# Mutating a minibinder against a sigma-70 family sigma factor

The target was a sigma-70 family RNA polymerase sigma factor from Spirosomataceae.

Target sequence: MKPLFQDDTELLNRLKDDDRSAFEVMYRRHWQQLYDFALMKTHDADVAEEIIQDLFVTIWEKRESLHIQNLRSYLFTAVRNRVIDHYKEKIFAEIDNIEPPQAPEYSFFLEELEATMQHSIAKLPIKTQRIFLLNRFEGHTVRQISTELNLPERTVEYHITQALRIMKTLLKEFIAPCLVAFVSSIY

Starting binder: EEDFLKILEKKLEIYRFFAKIFKKLEKKSKNREKVRKEFREFNKFIKFAISILVDLYRREQKKKKKQ

Predicted complex (target, then binder):
């Protein structure tokens, strides 16, 4: 069947009106490209198919709240994020296979790591520090923090990103000495 | 476009190298359970580090798309 729509914008508008034909056109138009990309990255046809299926189910379920300016860009970004989640899950599963985790318990190493991170966070500008703690440890969303602190969401996002960049650097510098200490401590 | 997945794979290869070292130390250790406990704590740290990298990557990609 020939598509009735020439523009992705029209498809998205009709999707908000529960137009199943528009959803089918969107799916048929984009499915193959997205699947080929997911397959290239995951090297697993079943995983690639599941990623695409779950993506389109999510789009239908959240159709009324989606604000999409460029449909193709949105779809590829969403697939990329789901591929990354798949890789993360595989990495975590491999780590757990090598040494299965035990029930959570407080340990000296975690306390030392948390203390080091809190010390480094305290060196941040006070606004950045407050925003990062609200987001990461208290679970507040960017929107919630924006409202609470009367700051633009873009400003809140900037501070979270800056804090994450600092944490990335500290984790890199901390890993090598930590490994040496562990090896020495065990022998 | 830089391939973030390749960056994660490189980190995983480094992890595998150190995991092999920890397992060899466990077999030679007088207190194997102590070595296992230390390794489990190291694994928690690695998972945390990976979570930070993924979160930062996603926020930077989201910012790039809106620009």
């Amino acid at each position: 069947m020939k598509p009735l729509f020439q523009d992705d914008t029209e498809l998205l508008n009709r999707l908000k009106d529960d137009d199943r034909s528009a959803f089918e056109v969107m799916y048929r138009r984009h499915w193959q490209q997205l699947y080929d990309f997911a397959l290239m990255k995951t090297h697993d046809a079943d995983v690639a198919e599941e990623i695409i299926q779950d993506l389109f189910v999510t789009i239908w379920e959240k159709r009324e709240s989606l604000h999409i300016q460029n449909l193709r860009s949105y779809l590829f970004t969403a697939v990329r994020n789901r591929v990354i989640d798949h890789y993360k899950e595989k990495i975590f599963a491999e780590i757990d296979n090598i040494e299965p985790p035990q029930a959570p318990e407080y340990s000296f190493f975690l306390e030392e790591l948390e203390a080091t991170m809190q010390h480094s966070i305290a060196k941040l500008p006070i606004k950045t520090q407050r925003i990062f703690l609200l987001n990461r440890f208290e679970g507040h969303t960017v929107r919630q923090i924006s409202t609470e602190l009367n700051l633009p969401e873009r400003t809140v996002e900037y501070h979270i990103t800056q804090a994450l960049r600092i944490m990335k650097t500290l984790l890199k510098e901390f890993i090598a000495p930590c490994l040496v200490a562990f090896v020495s401590s065990i022998y | 476009e830089e391939d973030f997945l390749k960056i994660l794979e490189k980190k995983l290869e480094i992890y595998r190298f150190f995991a092999k070292i920890f397992k060899k130390l466990e077999k030679k250790s007088k207190n194997r359970e102590k070595v296992r406990k230390e390794f489990r704590e190291f694994n928690k740290f690695i998972k945390f580090a990976i979570s930070i990298l993924v979160d930062l990557y996603r926020r930077e990609q989201k910012k790039k798309k809106k620009q």

All structures and outcomes here came from computational prediction, not from measurement.

## p.Leu8Ala/p.Ala49Leu

The p.Leu8Ala/p.Ala49Leu mutant was predicted to bind far worse than the starting design. Binder Leu8, in the first helix, had grazed target Ile91, and Ala49, in the second, had grazed target Leu171. The mutant could not be placed reliably, leaving no new contacts to separate the two effects. The starting design remained the incumbent.

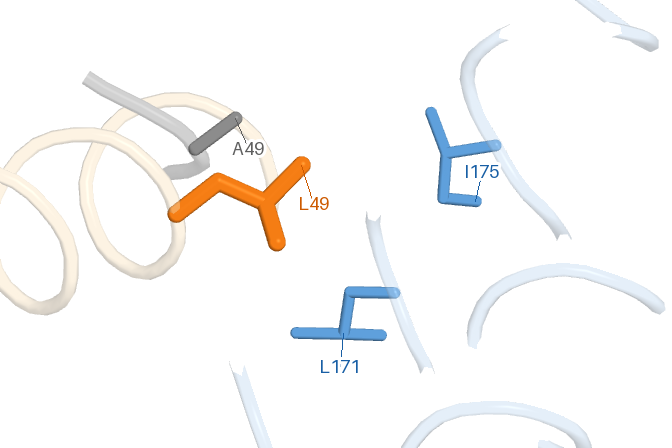
p.Ala49Leu near target Leu171 and Ile175, with the old side chain gray, the new one orange and target residues blue. Dashes in these pictures mark polar contacts in a single prediction; the text follows the consensus of the predictions, so the two can differ.

## p.Phe18Tyr/p.Phe22Leu

Predicted affinity decreased sharply with p.Phe18Tyr/p.Phe22Leu, which was dropped. Both first-helix phenylalanines had rested on target Leu179, and Phe22 also on target Phe182. Adding a hydroxyl or removing a ring may have spoiled this nonpolar fit, but no dependable model of the complex emerged.

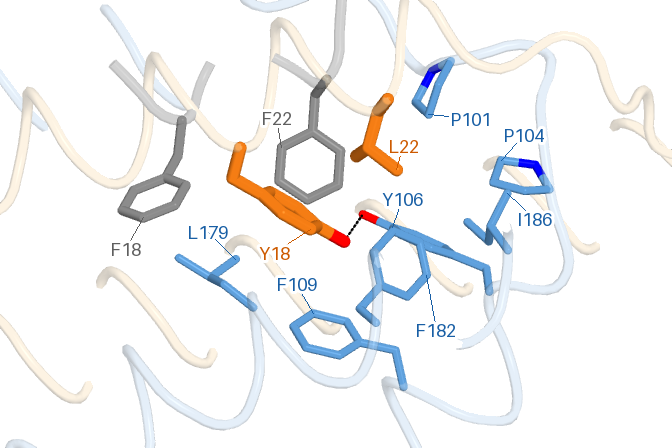
p.Phe18Tyr and p.Phe22Leu with target residues including Leu179, Phe182 and Ile186.

## p.Glu38Arg/p.Val54Pro

The pair p.Glu38Arg/p.Val54Pro was predicted to be strongly deleterious and was discarded. Binder Glu38 had lain against target Phe182, and Val54 against target Ile84. Proline lacks the amide hydrogen needed within a helix, making it the natural suspect, although the mutant's placement was too uncertain to clear the charge reversal.

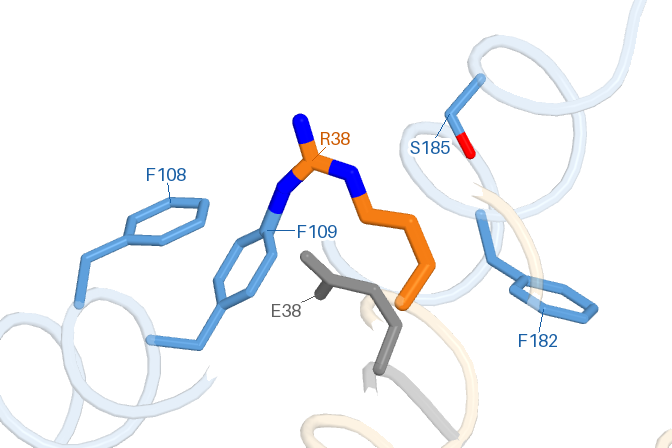
p.Glu38Arg with target Phe108, Phe109, Phe182 and Ser185.

## p.Val35Tyr/p.Glu41Thr

With p.Val35Tyr/p.Glu41Thr, predicted binding was essentially unchanged, so the incumbent stayed. Binder Tyr35 kept valine's contact with target Ile186 and also reached target Phe182. Neither glutamate nor threonine at binder position 41 engaged the target steadily. Meanwhile, binder Phe45 lost target Ile175 and binder Phe48 lost target Leu171, perhaps offsetting the added aromatic contact.

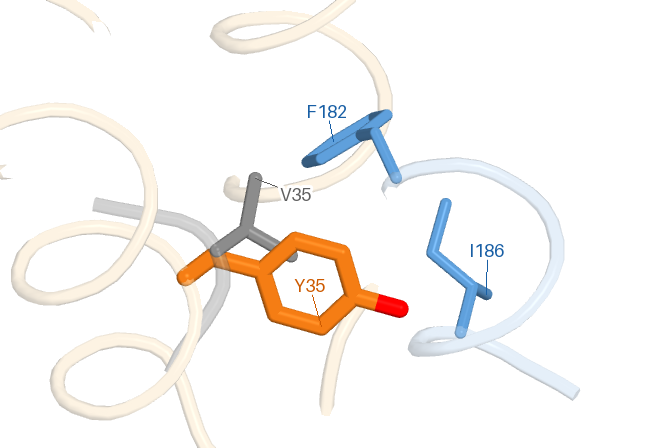
p.Val35Tyr beside target Phe182 and Ile186.

## p.Lys47Arg/p.Arg59Lys

Although both mutations preserved charge, p.Lys47Arg/p.Arg59Lys was predicted to destabilize the complex severely and was not kept. Binder Lys47 had lain across target Phe92 and Ile95 while forming a salt bridge with Asp96. Binder Arg59 had hydrogen-bonded to target Asn135. Side-chain shape or reach may have mattered, but there was no trustworthy binding mode to inspect.

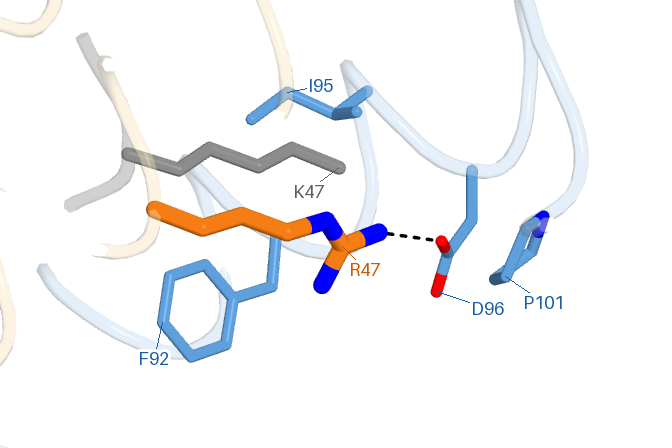
p.Lys47Arg with target Phe92, Ile95, Asp96 and Pro101.

## p.Glu41Leu/p.Lys65Asn

The p.Glu41Leu/p.Lys65Asn mutant was predicted to bind better and became the incumbent. Where binder Glu41 had lacked a steady partner, leucine settled against target Phe109. Near the binder's C-terminus, Lys65 had brushed target Ser73 and Thr77, whereas asparagine brushed only Thr77. Covering an aromatic surface with a hydrophobic side chain seemed the likelier benefit, though neither mutation was tested alone.

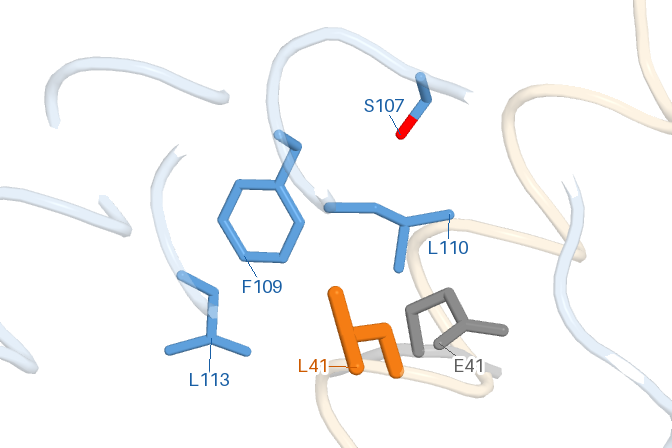
p.Glu41Leu with target Ser107, Phe109, Leu110 and Leu113.

## p.Glu1Asp/p.Lys44Glu

Predicted affinity increased with p.Glu1Asp/p.Lys44Glu, and both mutations were carried forward. Neither original residue had held a steady contact. Binder Asp1 now lightly touched target Lys41 and Arg80, while binder Glu44 leaned on target Phe109 but sat close to the like-charged target Asp96.

Binder Arg40, Leu41 and Phe48 also picked up target Glu105, Phe108 and Leu113, respectively. This broader packing may have outweighed the repulsion.

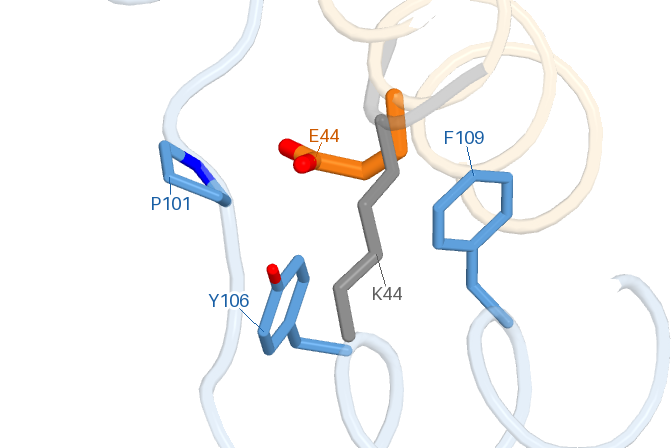
p.Lys44Glu with target Pro101, Tyr106 and Phe109.

## p.Val35Gln/p.Glu44Asp/p.Leu56Met

Combining p.Val35Gln/p.Glu44Asp/p.Leu56Met greatly reduced predicted binding, and the incumbent stood. Binder Val35 had lacked a steady contact in that incumbent, but Glu44 had touched target Phe109, and Leu56 had nestled among target Leu164, Arg165 and Lys168. Shorter aspartate or more flexible methionine might have fitted less well. With no credible arrangement of the complex, the cause stayed open.

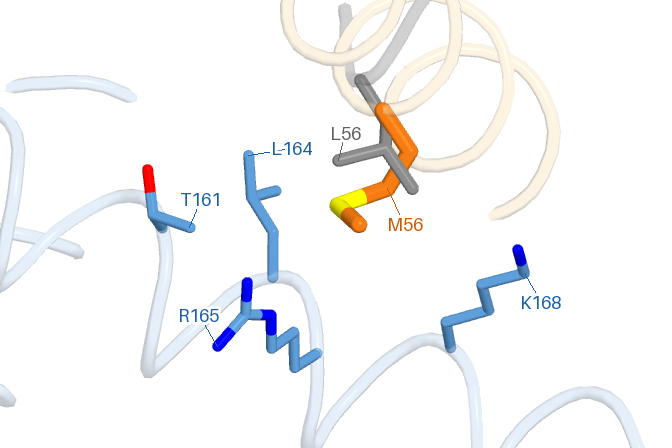
p.Leu56Met with target Thr161, Leu164, Arg165 and Lys168.

## p.Phe22Arg/p.Leu53Ile

The p.Phe22Arg/p.Leu53Ile mutant was predicted to bind much worse and was set aside. Binder Arg22 retained the contact with target Phe182 and formed a salt bridge with target Glu99, but binder Lys23 lost its own bridge to that glutamate. Binder Ile53 lost leucine's contact with target Lys168, and binder Arg40 came off target Pro101.

The new salt bridge thus appeared only to replace an old one, and packing gained elsewhere, including binder Phe39 on target Phe182, evidently did not compensate.

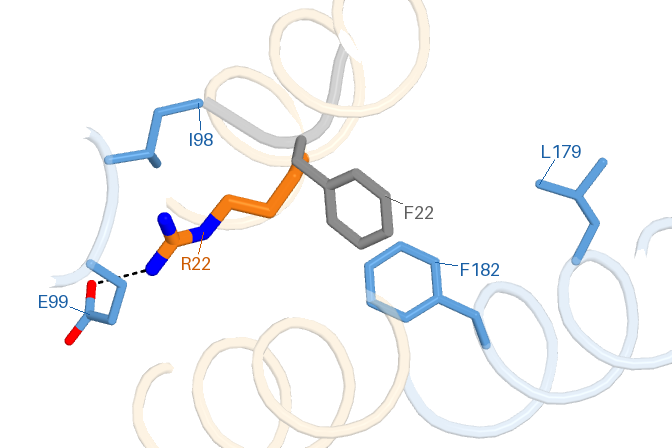
p.Phe22Arg with target Ile98, Glu99, Leu179 and Phe182.

## p.Phe18Val/p.Ala49Tyr/p.Arg58Lys

Together, p.Phe18Val/p.Ala49Tyr/p.Arg58Lys were predicted to be beneficial, giving a new incumbent. Binder Val18 still reached target Leu179. Binder Tyr49 extended alanine's contact with target Leu171 to Lys172 and Ile175. Binder Lys58 gave up arginine's hydrogen bond to the target Asn81 backbone, but still lay against that residue and paired with target Asp85.

Tyrosine plausibly helped, since its ring can cover both hydrophobic residues and a lysine's aliphatic stem. However, its effect was not isolated, and other contacts shifted too: binder Phe45 gained target Met117, while binder Ile52 lost target Leu171.

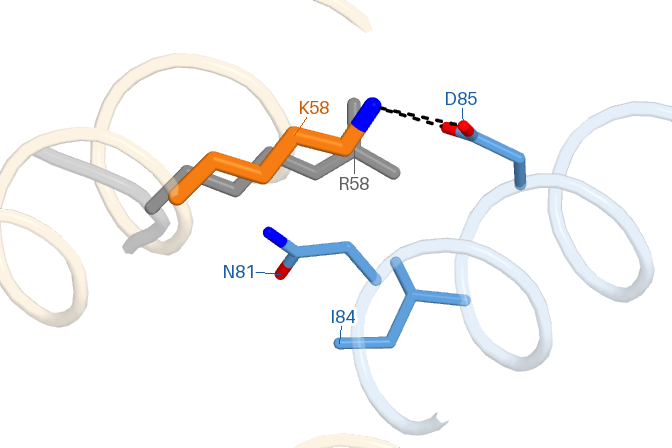
p.Arg58Lys with target Asn81, Ile84 and Asp85.

## p.Leu8Ala/p.Arg40Pro/p.Tyr49Ile

Predicted affinity fell steeply for p.Leu8Ala/p.Arg40Pro/p.Tyr49Ile, so none was retained. Binder Arg40 had run along the target's Glu99–Gln102 loop, touched Phe109 and formed salt bridges with Glu99 and Glu105. Proline could not supply that charge and probably strained the helix.

The mutant also lost the Tyr49 ring and shortened Leu8, which had skimmed target Ile84, Tyr87 and Ile91. No reliable pose was available to apportion the damage.

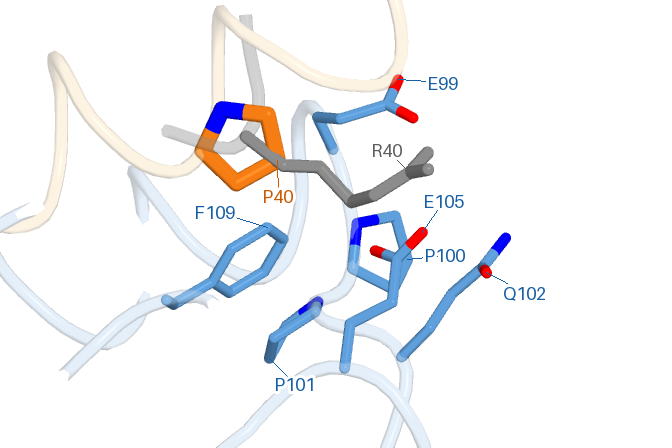
p.Arg40Pro laid onto the earlier design's pose, with target Glu99 to Gln102, Glu105 and Phe109.

## p.Val54Tyr/p.Leu56Asp

The p.Val54Tyr/p.Leu56Asp mutant was predicted to destabilize the complex markedly, leaving the incumbent in place. Binder Tyr54 kept valine's contacts with target Ile84 and Lys88 and added a hydrogen bond to Asp85. Binder Asp56 formed a salt bridge with target Lys168 but lost leucine's packing against Leu164 and Arg165.

The new polar bonds may not have repaid that lost hydrophobic contact. Tyrosine's bulk could also have contributed, as nearby binder Tyr57 lost target Arg80.

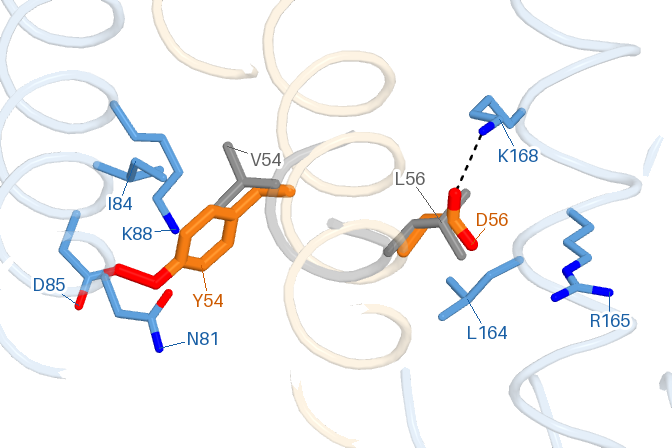
p.Val54Tyr and p.Leu56Asp with target residues including Ile84, Asp85, Leu164 and Lys168.

## p.Glu38Tyr/p.Phe42Leu/p.Gln67Ser

The set p.Glu38Tyr/p.Phe42Leu/p.Gln67Ser was predicted to be about neutral and was not adopted. Binder Tyr38 met target Phe182 as glutamate had, and binder Leu42 preserved the contact with target Leu179. Terminal Ser67 lost only a glancing contact with target Gln69. Keeping the main partners may explain the tolerance, despite some rearrangement, including binder Arg40 losing its bridge to target Glu105.

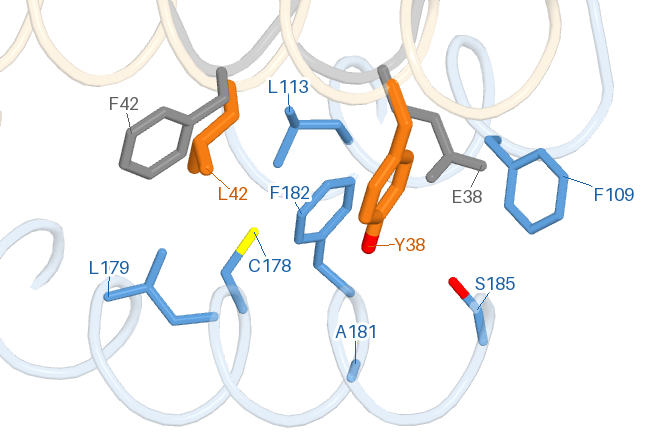
p.Glu38Tyr and p.Phe42Leu with target residues including Leu179 and Phe182.

## p.Asn43Ser/p.Lys58Arg

Predicted binding was reduced by p.Asn43Ser/p.Lys58Arg, and the incumbent held. Binder Asn43 had rested on target Ile95, whereas the smaller serine only skimmed Ile95 and Glu99. Binder Arg58 regained its hydrogen bond to the target Asn81 backbone and kept the bridge to Asp85.

Binder Ala19 and Lys23 both lost target Ile98, although binder Tyr15 gained it. Looser packing in this region was a plausible cause, but the return to arginine could not be excluded.

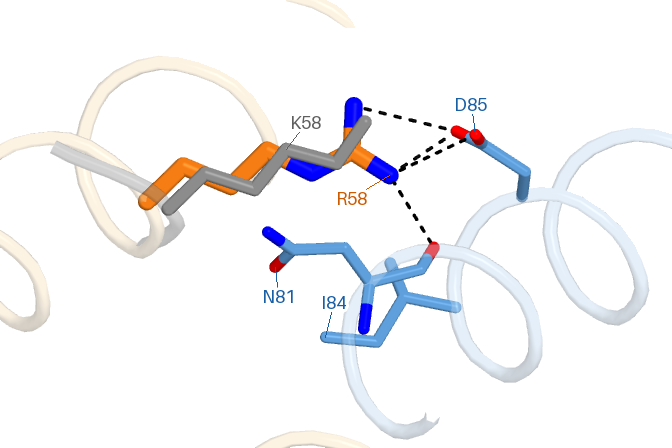
p.Lys58Arg with target Asn81, Ile84 and Asp85.

## p.Lys23Asn/p.Arg40Met

The p.Lys23Asn/p.Arg40Met mutant was predicted to bind far worse and was rejected. Binder Lys23 had touched target Ile98 and paired with Glu99, while asparagine held no steady contact. Binder Met40 still touched target Glu99 but lost arginine's two salt bridges and its contacts with target Pro101, Gln102 and Phe109. Binder Arg36 and Phe39 also left target Glu99. Removing two positive charges probably loosened the hold on this acidic stretch.

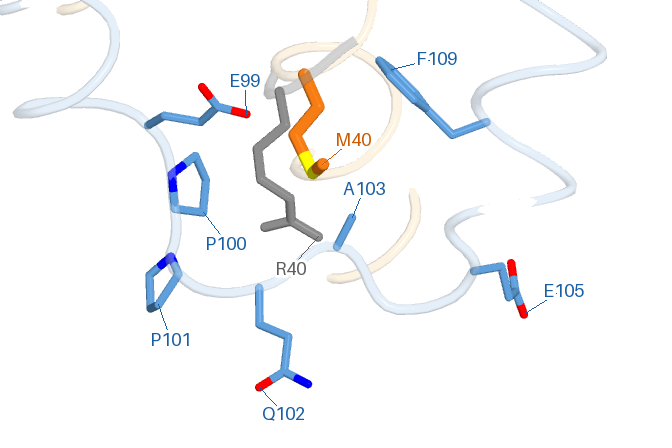
p.Arg40Met with target Glu99 to Ala103, Glu105 and Phe109.

## The final design

The best design carried p.Glu1Asp/p.Phe18Val/p.Glu41Leu/p.Lys44Glu/p.Ala49Tyr/p.Arg58Lys/p.Lys65Asn. It was predicted to bind far better than the starting design, with a confidently modelled interface.

Final binder: DEDFLKILEKKLEIYRFVAKIFKKLEKKSKNREKVRKEFRLFNEFIKFYISILVDLYKREQKKKNKQ

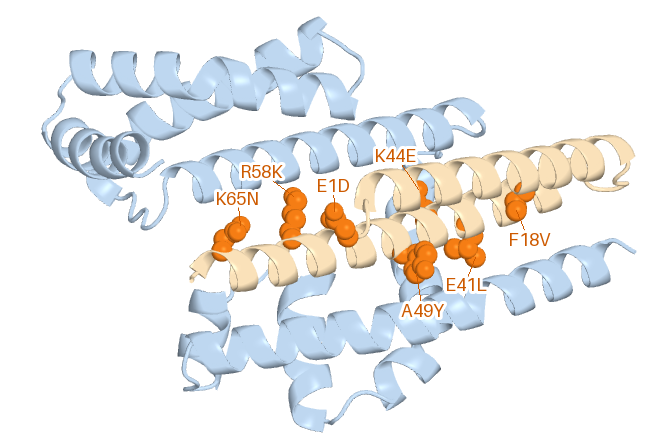
The final complex, with the target pale blue, the binder pale orange and side chains that differ from the start as orange spheres.

## What the predictions favored for this target

The predictions favored broad hydrophobic coverage. Binder Phe4, Leu5, Leu12, Tyr15 and Ala19 followed the target surface from Ile84 to Ile98, although these positions were never varied. Binder Phe45, Phe48, Tyr49, Ile52 and Leu56 covered the region around target Leu113, Leu164, Leu171 and Ile175, while binder Phe22 met target Phe182. Smaller nonpolar residues at binder positions 18 and 42 still reached target Leu179. Leucine at binder position 41 and tyrosine at 49 each added contacts in improved mutants, though always alongside other mutations.

Long, charged side chains were favored opposite complementary charges. Binder Lys23 and Arg40 paired with target Glu99, and Arg40 also with Glu105. Binder Lys47, Lys58 and Arg59 paired with target Asp96, Asp85 and Glu157, respectively, while binder Asp55 and Glu60 met target Arg136 and Arg165.

The predictions argued against helical prolines, removing the positive charges facing target Glu99, and trading hydrophobic packing at binder positions 22 or 56 for a salt bridge. Even the lysine and arginine swaps at binder positions 47 and 59 were jointly disfavored. Since every mutant combined mutations, these preferences remained inferences.